# Designing an antibody against a Paracoccus DUF4238 domain-containing protein

Target sequence: MANRSHYLPRASVISKLSVMDQALILDAHRRRLEEEAGRYVLKTCVGRREVLRSVRDRMRRLTKTANELGFWLDSEKEAT

Starting Fv, with the heavy chain (HC) and light chain (LC) each numbered sequentially: VH: EVQLVESGGGLVQPGGSLRLSCAASGFTFSDYHMNWVRQAPGKGLEWVANISSDGDTTYYVDSVRGRFTISRDNAKNSLYLQMNSLRAEDTAVYYCARLLGFFTPAGGIERAYWGQGTLVTVSS VL: DIQMTQSPSTLSASVGDRVTITCRASQSILKVLAWYQQKPRKAPKLLIYKASNLASGVPSRFSGSGSGTEFTLTISSLQPDDFATYYCQQYFPSPYTFGGGTKVEIK

Co-folded model of the target and the binder:
């Protein structure tokens, strides 16, 4: 499993980029986190809980950074 | 059922102040950023302000920056707009809205919700 | 700030007509664009999100397309319920912005 740990730069750093580059960086990090979580959702393996907790924490920080830049992370669970 | 109910509109003189409220129900209010959108009589929609789900980050349209303050109380499922130094051009129906965000989960159905609006009239 | 320019401002059409409304962004917004329908004294109703996805409960005669700076809303066969004002809205970065609206009137 490719485990490239890429910390998201602070909003003050990202804000110096174009709006498009800001969005691309944020979206790339979001997709990587979602992919990482998806690999562990249905598995029983050593470290699963720790990985999913780490993903959740990084997603929270991504959301905070995105909001500070004016990009909003919203979700609604599907009604079933 | 999701409901957004605005209140606090009315008639006010130029230079006056007014506080709008929005009561939210039917969804986890603290999970979503919230917005105010206004519409002057016979005119188009204008986005006014938004606030992050935790209340820490706000944005405003330039014409209201420094005069309006958006806030929220997640314990009361309520959104607010404090409007100061009101001008005639602020006359509009004000909508409370849960609007879409740039980031959405894959495979989800996206929904937007609007209140029925509250009328603010700024006139001498 | 991202300006949204919508055209035409008013459109006269008959039931059964194909209607096309255009929205242009002053800079790329990817596909992060919504279309709303609004009837007099009512709140707007979401029709399309992410440029081309039909919102829940919206009839299939509505469709959206475009990416970057140019977007269209199409009504393939206009129905009586479709006489309304339509707005595009970018939700890419804050501040969010709406187009000026297109009023679709009966011919």

Every structure and outcome here is a computational prediction, with no laboratory measurement behind it.

## The light-chain edge and CDR-H2

Problem: What do HC I109G in CDR-H3 and LC F92L in CDR-L3 do to the starting template?

Solution: Computed binding is essentially unchanged, and the template stays. HC I109 only grazes target E78, so glycine gives up little. LC F92 rests on target V19, M20, A23 and F71, while leucine keeps just V19 and F71. This greasy patch appears to tolerate a smaller hydrophobe.

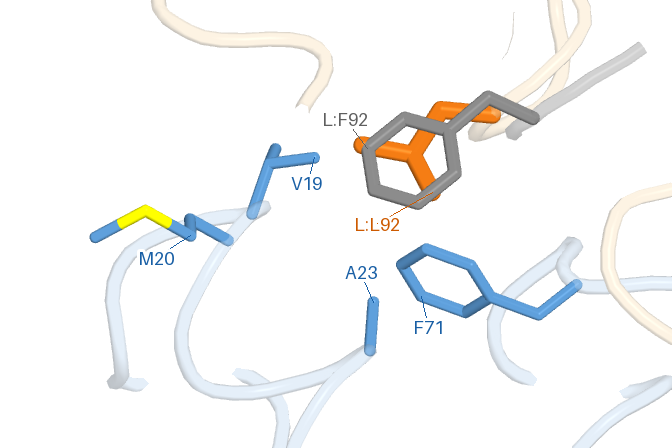
LC F92L beside target V19, M20, A23 and F71, with the old side chain gray, the new one orange and target residues blue. These views use one predicted model apiece and draw its polar contacts as dashes; only those that persist from model to model count as bonds in the text.

Problem: How does CDR-H2 respond to HC S52N and HC T57S?

Solution: Computed binding goes down, so neither mutation is kept. Both positions touch target N67 and W72 before and after, and HC P105 even gains a backbone hydrogen bond to target K77. These contacts do not explain the decline.

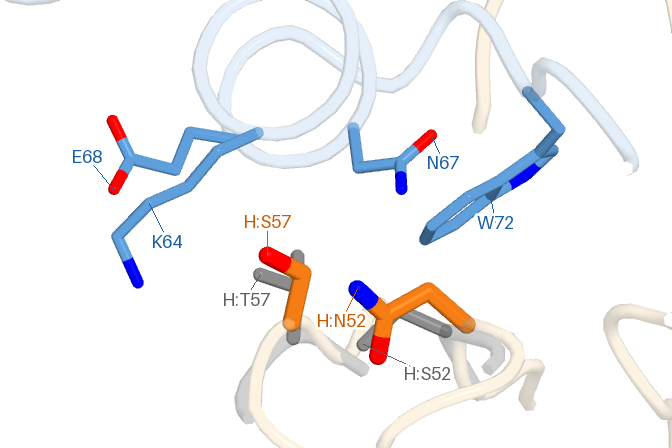
HC S52N and HC T57S near target K64, N67, E68 and W72.

Problem: What about HC S52L together with LC Y96R in CDR-L3?

Solution: This variant is computed to be strongly unfavorable and is dropped. Both original residues lie against target W72, but the variant cannot be placed reliably. Leucine may crowd the tryptophan, or arginine may be a poor substitute for an aromatic neighbor.

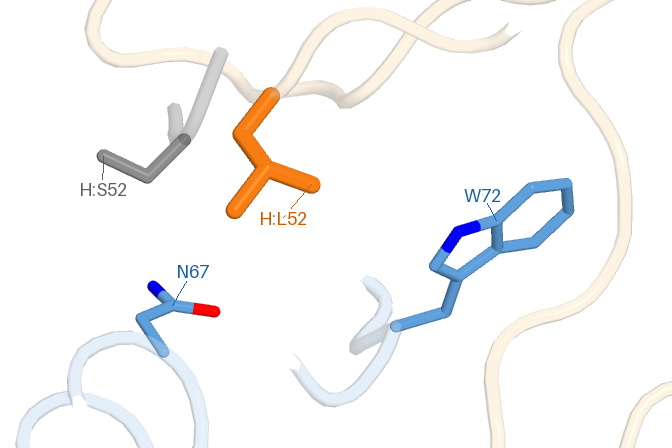
HC S52L with target N67 and W72.

## Around target W72

Problem: What follows from HC R111E in CDR-H3 and LC V32A in CDR-L1?

Solution: Computed binding holds level, and the template is retained. Neither position touches the target consistently in either form, which may explain why even a charge reversal passes. A backbone hydrogen bond between HC F102 and target W72 disappears without evident cost.

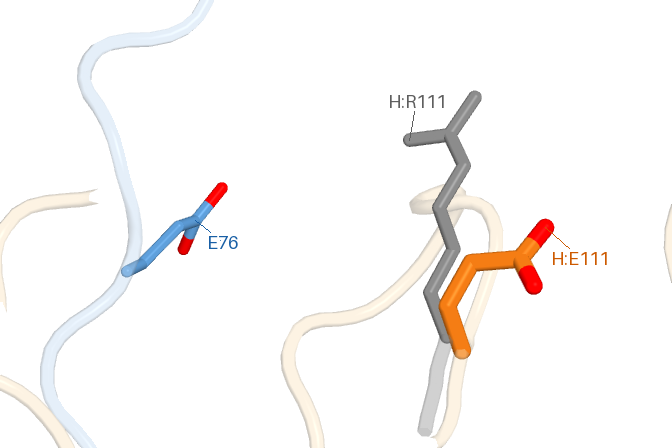
HC R111E and target E76.

Problem: How do HC Y59N in CDR-H2 and HC G101D in CDR-H3 fare?

Solution: Computed binding goes down sharply, and both are discarded. HC Y59 lies against target G70 and W72 and hydrogen-bonds to the backbone of target E68, L69 and G70. HC G101 brushes target W72 and D74. The variant has no dependable pose, but asparagine probably lacks tyrosine's reach, and aspartate could repel target D74.

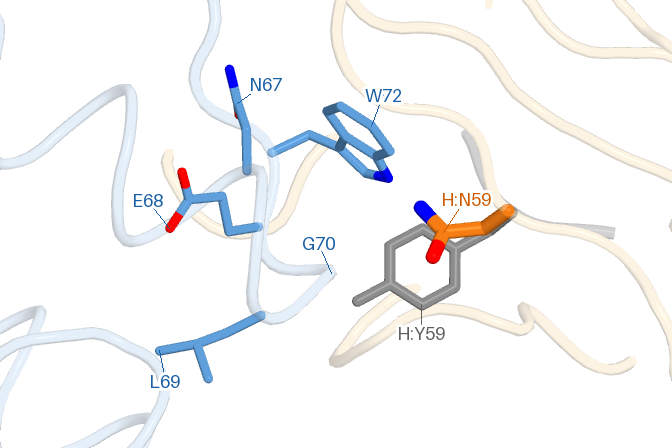
HC Y59N with target N67, E68, L69, G70 and W72.

Problem: What happens with HC H33K in CDR-H1 and HC S52F in CDR-H2?

Solution: The pair is computed to be highly unfavorable, leaving the template in place. HC H33 normally contacts target W72 and hydrogen-bonds to target D74, while HC S52 sits against target N67 and W72. The variant's placement is too uncertain to read. All three larger replacements for HC S52 appear in weaker variants, suggesting limited room, although each has a partner mutation.

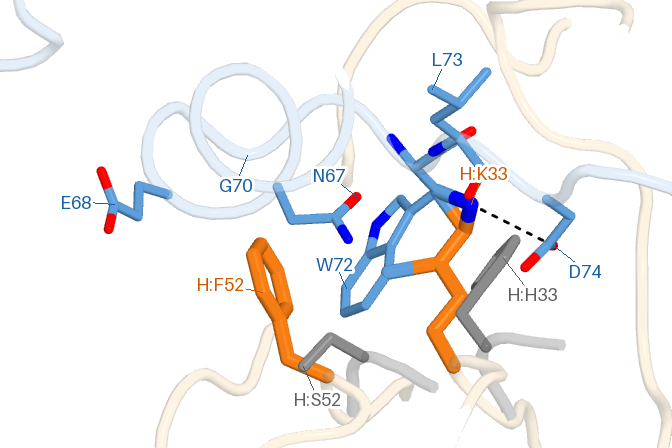
HC S52F and HC H33K near target N67, G70, W72 and D74.

Problem: What is the effect of HC F27R in CDR-H1 with LC P93I in CDR-L3?

Solution: Computed binding goes up, and this variant becomes the template. HC position 27 has no lasting target contact as either residue. LC I93 keeps proline's contacts with target V19 and F71 and adds G70, so a branched hydrophobe may suit this surface. Elsewhere, HC R111 gains a salt bridge to target E78, and LC F92 loses target M20. Neither mutation can take sole credit.

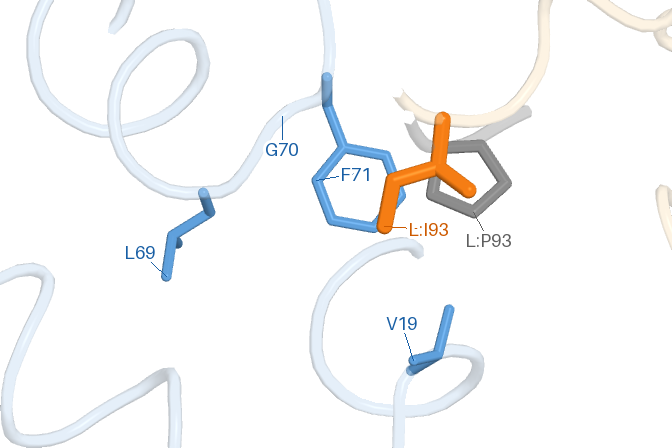
LC P93I beside target V19, L69, G70 and F71.

## CDR-H3 and the target's C-terminal stretch

Problem: What do HC I109R and HC R111Y, both in CDR-H3, do to this template?

Solution: They are computed to be unfavorable and are set aside. In this template, HC I109 shares a backbone hydrogen bond with target E78 and touches target T80, whereas arginine only skims target E76. Tyrosine at HC 111 loses the salt bridge to target E78. HC Y32, R98 and P105 also lose links to target E76, E78 and K77, respectively, suggesting that the whole stretch loosens.

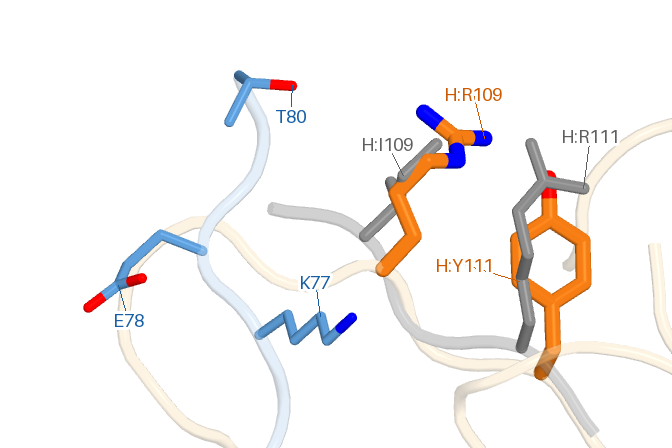
HC I109R and HC R111Y with target K77, E78 and T80.

Problem: How does the design respond to HC D31H in CDR-H1 and HC P105W in CDR-H3?

Solution: Computed binding goes up, and both mutations enter the template. HC P105 touches only target E76 and K77. Tryptophan spreads across target R30, E34, M59, L62, L73, E76 and A79 and hydrogen-bonds to the backbone of target D74. Its broad ring plausibly suits this partly hydrophobic site. The neighboring HC T104 and A106 backbones gain hydrogen bonds to target R30 and E34.

Histidine at HC 31 removes a negative charge near target E76, keeps the backbone bond to target S75 and hydrogen-bonds to target E78. The variant gains overall despite losing the HC R111 salt bridge.

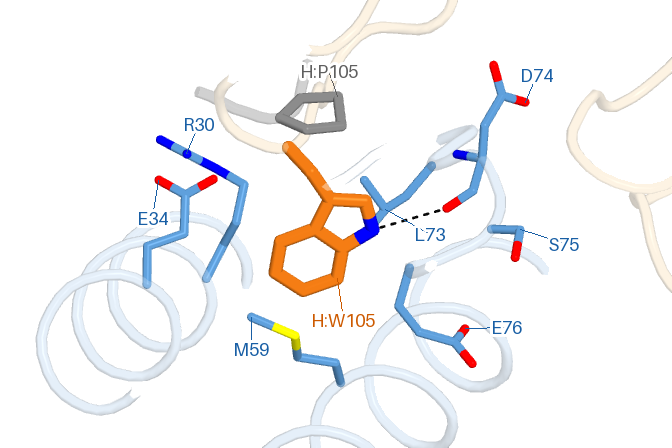
HC P105W among target R30, E34, M59, L73, D74 and E76.

Problem: What if the reversion HC H31D is combined with LC K31S in CDR-L1?

Solution: Computed binding scarcely moves, so the template keeps HC H31 and LC K31. Aspartate retains the backbone bond to target S75 and touches target E76 instead of K77 and E78, while HC R98 gains a salt bridge to target E76. LC 31 stays off the target. This suggests that HC W105 supplies most of the preceding gain.

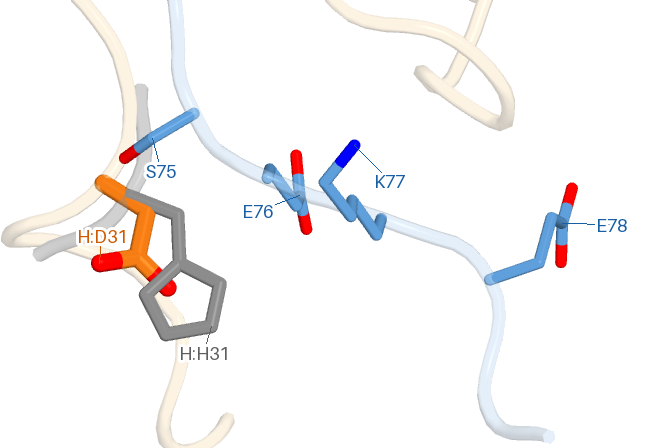
HC H31D with target S75, E76, K77 and E78.

## The two CDR3 loops and CDR-H1

Problem: What comes of LC F92E and LC S94N in CDR-L3?

Solution: Computed binding goes down steeply, and the pair is rejected. LC F92 covers target V19, A23 and F71, while LC S94 hydrogen-bonds to target W72 and, backbone to backbone, to G70. No trustworthy pose emerges for the variant. Leucine's earlier tolerance at LC 92 suggests that charge is the difficulty there, though asparagine could also disturb the fit beside the tryptophan.

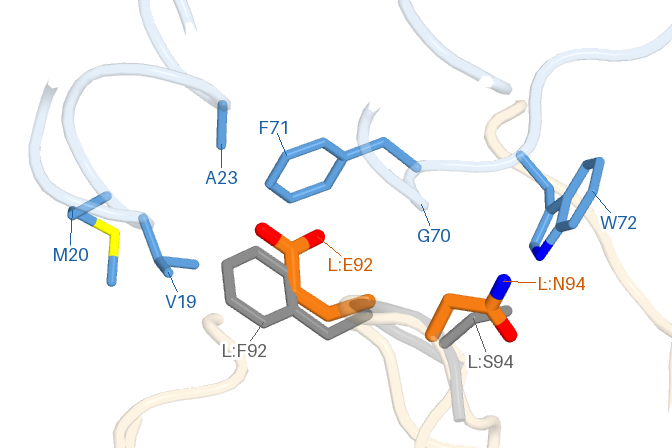
LC F92E and LC S94N, with the variant laid onto the earlier design's pose, near target V19, A23, G70, F71 and W72.

Problem: What do HC H33D in CDR-H1 and HC F103M in CDR-H3 do together?

Solution: The combination is computed to be very unfavorable and is not carried forward. Aspartate at HC 33 still touches target W72 but loses both hydrogen bonds to target D74, which it may repel. Methionine at HC 103 keeps target L26, D27, R30 and L73, loses A23, A66 and F71, and adds a backbone bond to D74. This variant alone cannot separate the two effects.

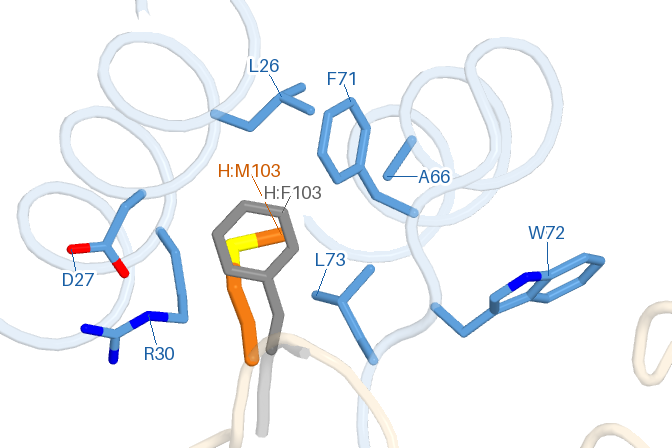
HC F103M among target L26, D27, R30, A66, F71, W72 and L73.

Problem: What about HC W105P with HC A106R in CDR-H3?

Solution: Computed binding goes down by a wide margin, so the template stands. Proline trades tryptophan's extensive contacts for target K77 alone. Arginine merely grazes target E34, losing the backbone hydrogen bonds that alanine makes to target E34 and T80. The HC T104 bond to target R30 also vanishes. This fits an anchoring role for HC W105, although arginine may share the blame.

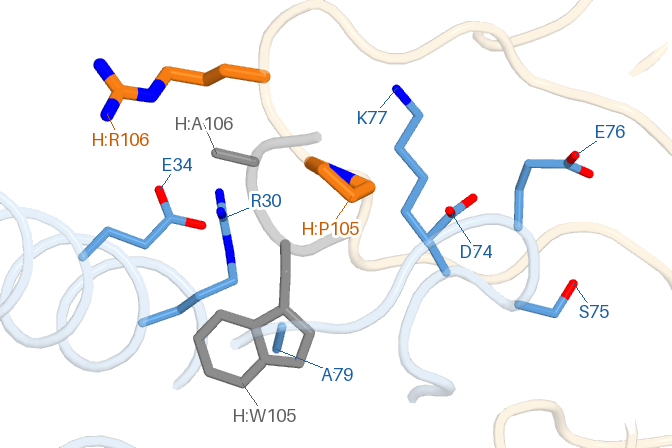
HC W105P and HC A106R with target R30, E34, D74, E76, K77 and A79.

Problem: How does HC F103M fare alongside HC S30V in CDR-H1?

Solution: This pairing is computed to be favorable and becomes the template. Valine gives up serine's faint contact with target S75. Methionine again loses target A23, A66 and F71, keeping L26, D27, R30, L73 and the backbone bond to W72. Fewer contacts do not explain a gain, though a flexible side chain might fit more comfortably. HC H33D now looks the likelier cause of the earlier drop.

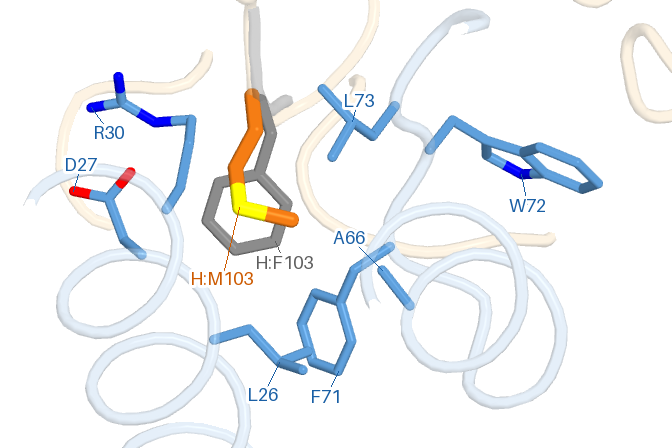
HC F103M with target L26, D27, R30, A66, F71, W72 and L73.

Problem: What results from HC V30S in CDR-H1 and HC G108A in CDR-H3?

Solution: Computed binding stays about the same, and so does the template. Serine again brushes target S75, alanine loses glycine's slight contact with target E78, and HC R98 loses a salt bridge to target D74. Since restoring serine appears to cost little, HC M103 probably accounts for the preceding gain.

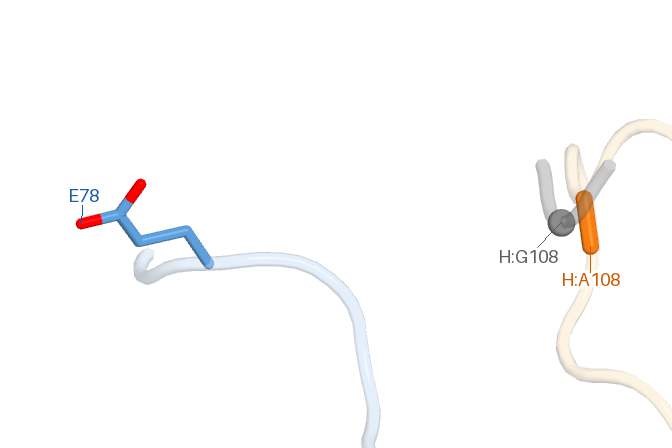
HC G108A and target E78.

## The whole interface

The best design carries HC F27R, S30V, D31H, F103M and P105W, plus LC P93I. Its computed binding is far above that of the starting Fv, and its interface is predicted with confidence.

Final sequence: VH: EVQLVESGGGLVQPGGSLRLSCAASGRTFVHYHMNWVRQAPGKGLEWVANISSDGDTTYYVDSVRGRFTISRDNAKNSLYLQMNSLRAEDTAVYYCARLLGFMTWAGGIERAYWGQGTLVTVSS VL: DIQMTQSPSTLSASVGDRVTITCRASQSILKVLAWYQQKPRKAPKLLIYKASNLASGVPSRFSGSGSGTEFTLTISSLQPDDFATYYCQQYFISPYTFGGGTKVEIK

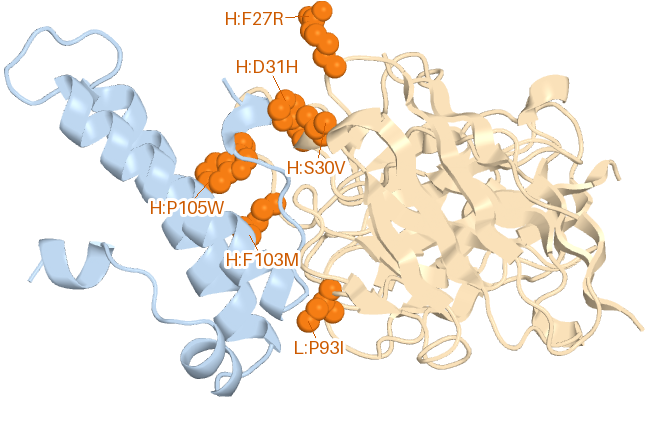
The final complex, with the target pale blue, the binder pale orange and side chains that differ from the start as orange spheres.

The predictions favor a binder that encloses the target's G70–D74 loop. HC H33, N50, S52, T57 and Y59 and LC S94 and Y96 surround target W72, while the backbones of HC F102 and M103 hydrogen-bond to it. Small serines at HC 52 and LC 94, tyrosines at HC 59 and LC 96, and histidine at HC 33 are the best-supported choices.

Beside that loop, the predictions favor hydrophobic side chains: tryptophan at HC 105 against target M59, L62 and L73, methionine at HC 103 against target L26 and L73, and phenylalanine or leucine at LC 92 with isoleucine at LC 93 against target F71. Modelled salt bridges join HC D56 to target K64 and HC R98 to target D74, though the latter seems dispensable.

Although the evidence comes from paired mutations, the predictions argue against enlarging HC 52, removing the aromatics at HC 59, HC 105 or LC 96, and placing acids near target D74 or on the hydrophobic patch around target V19 and F71.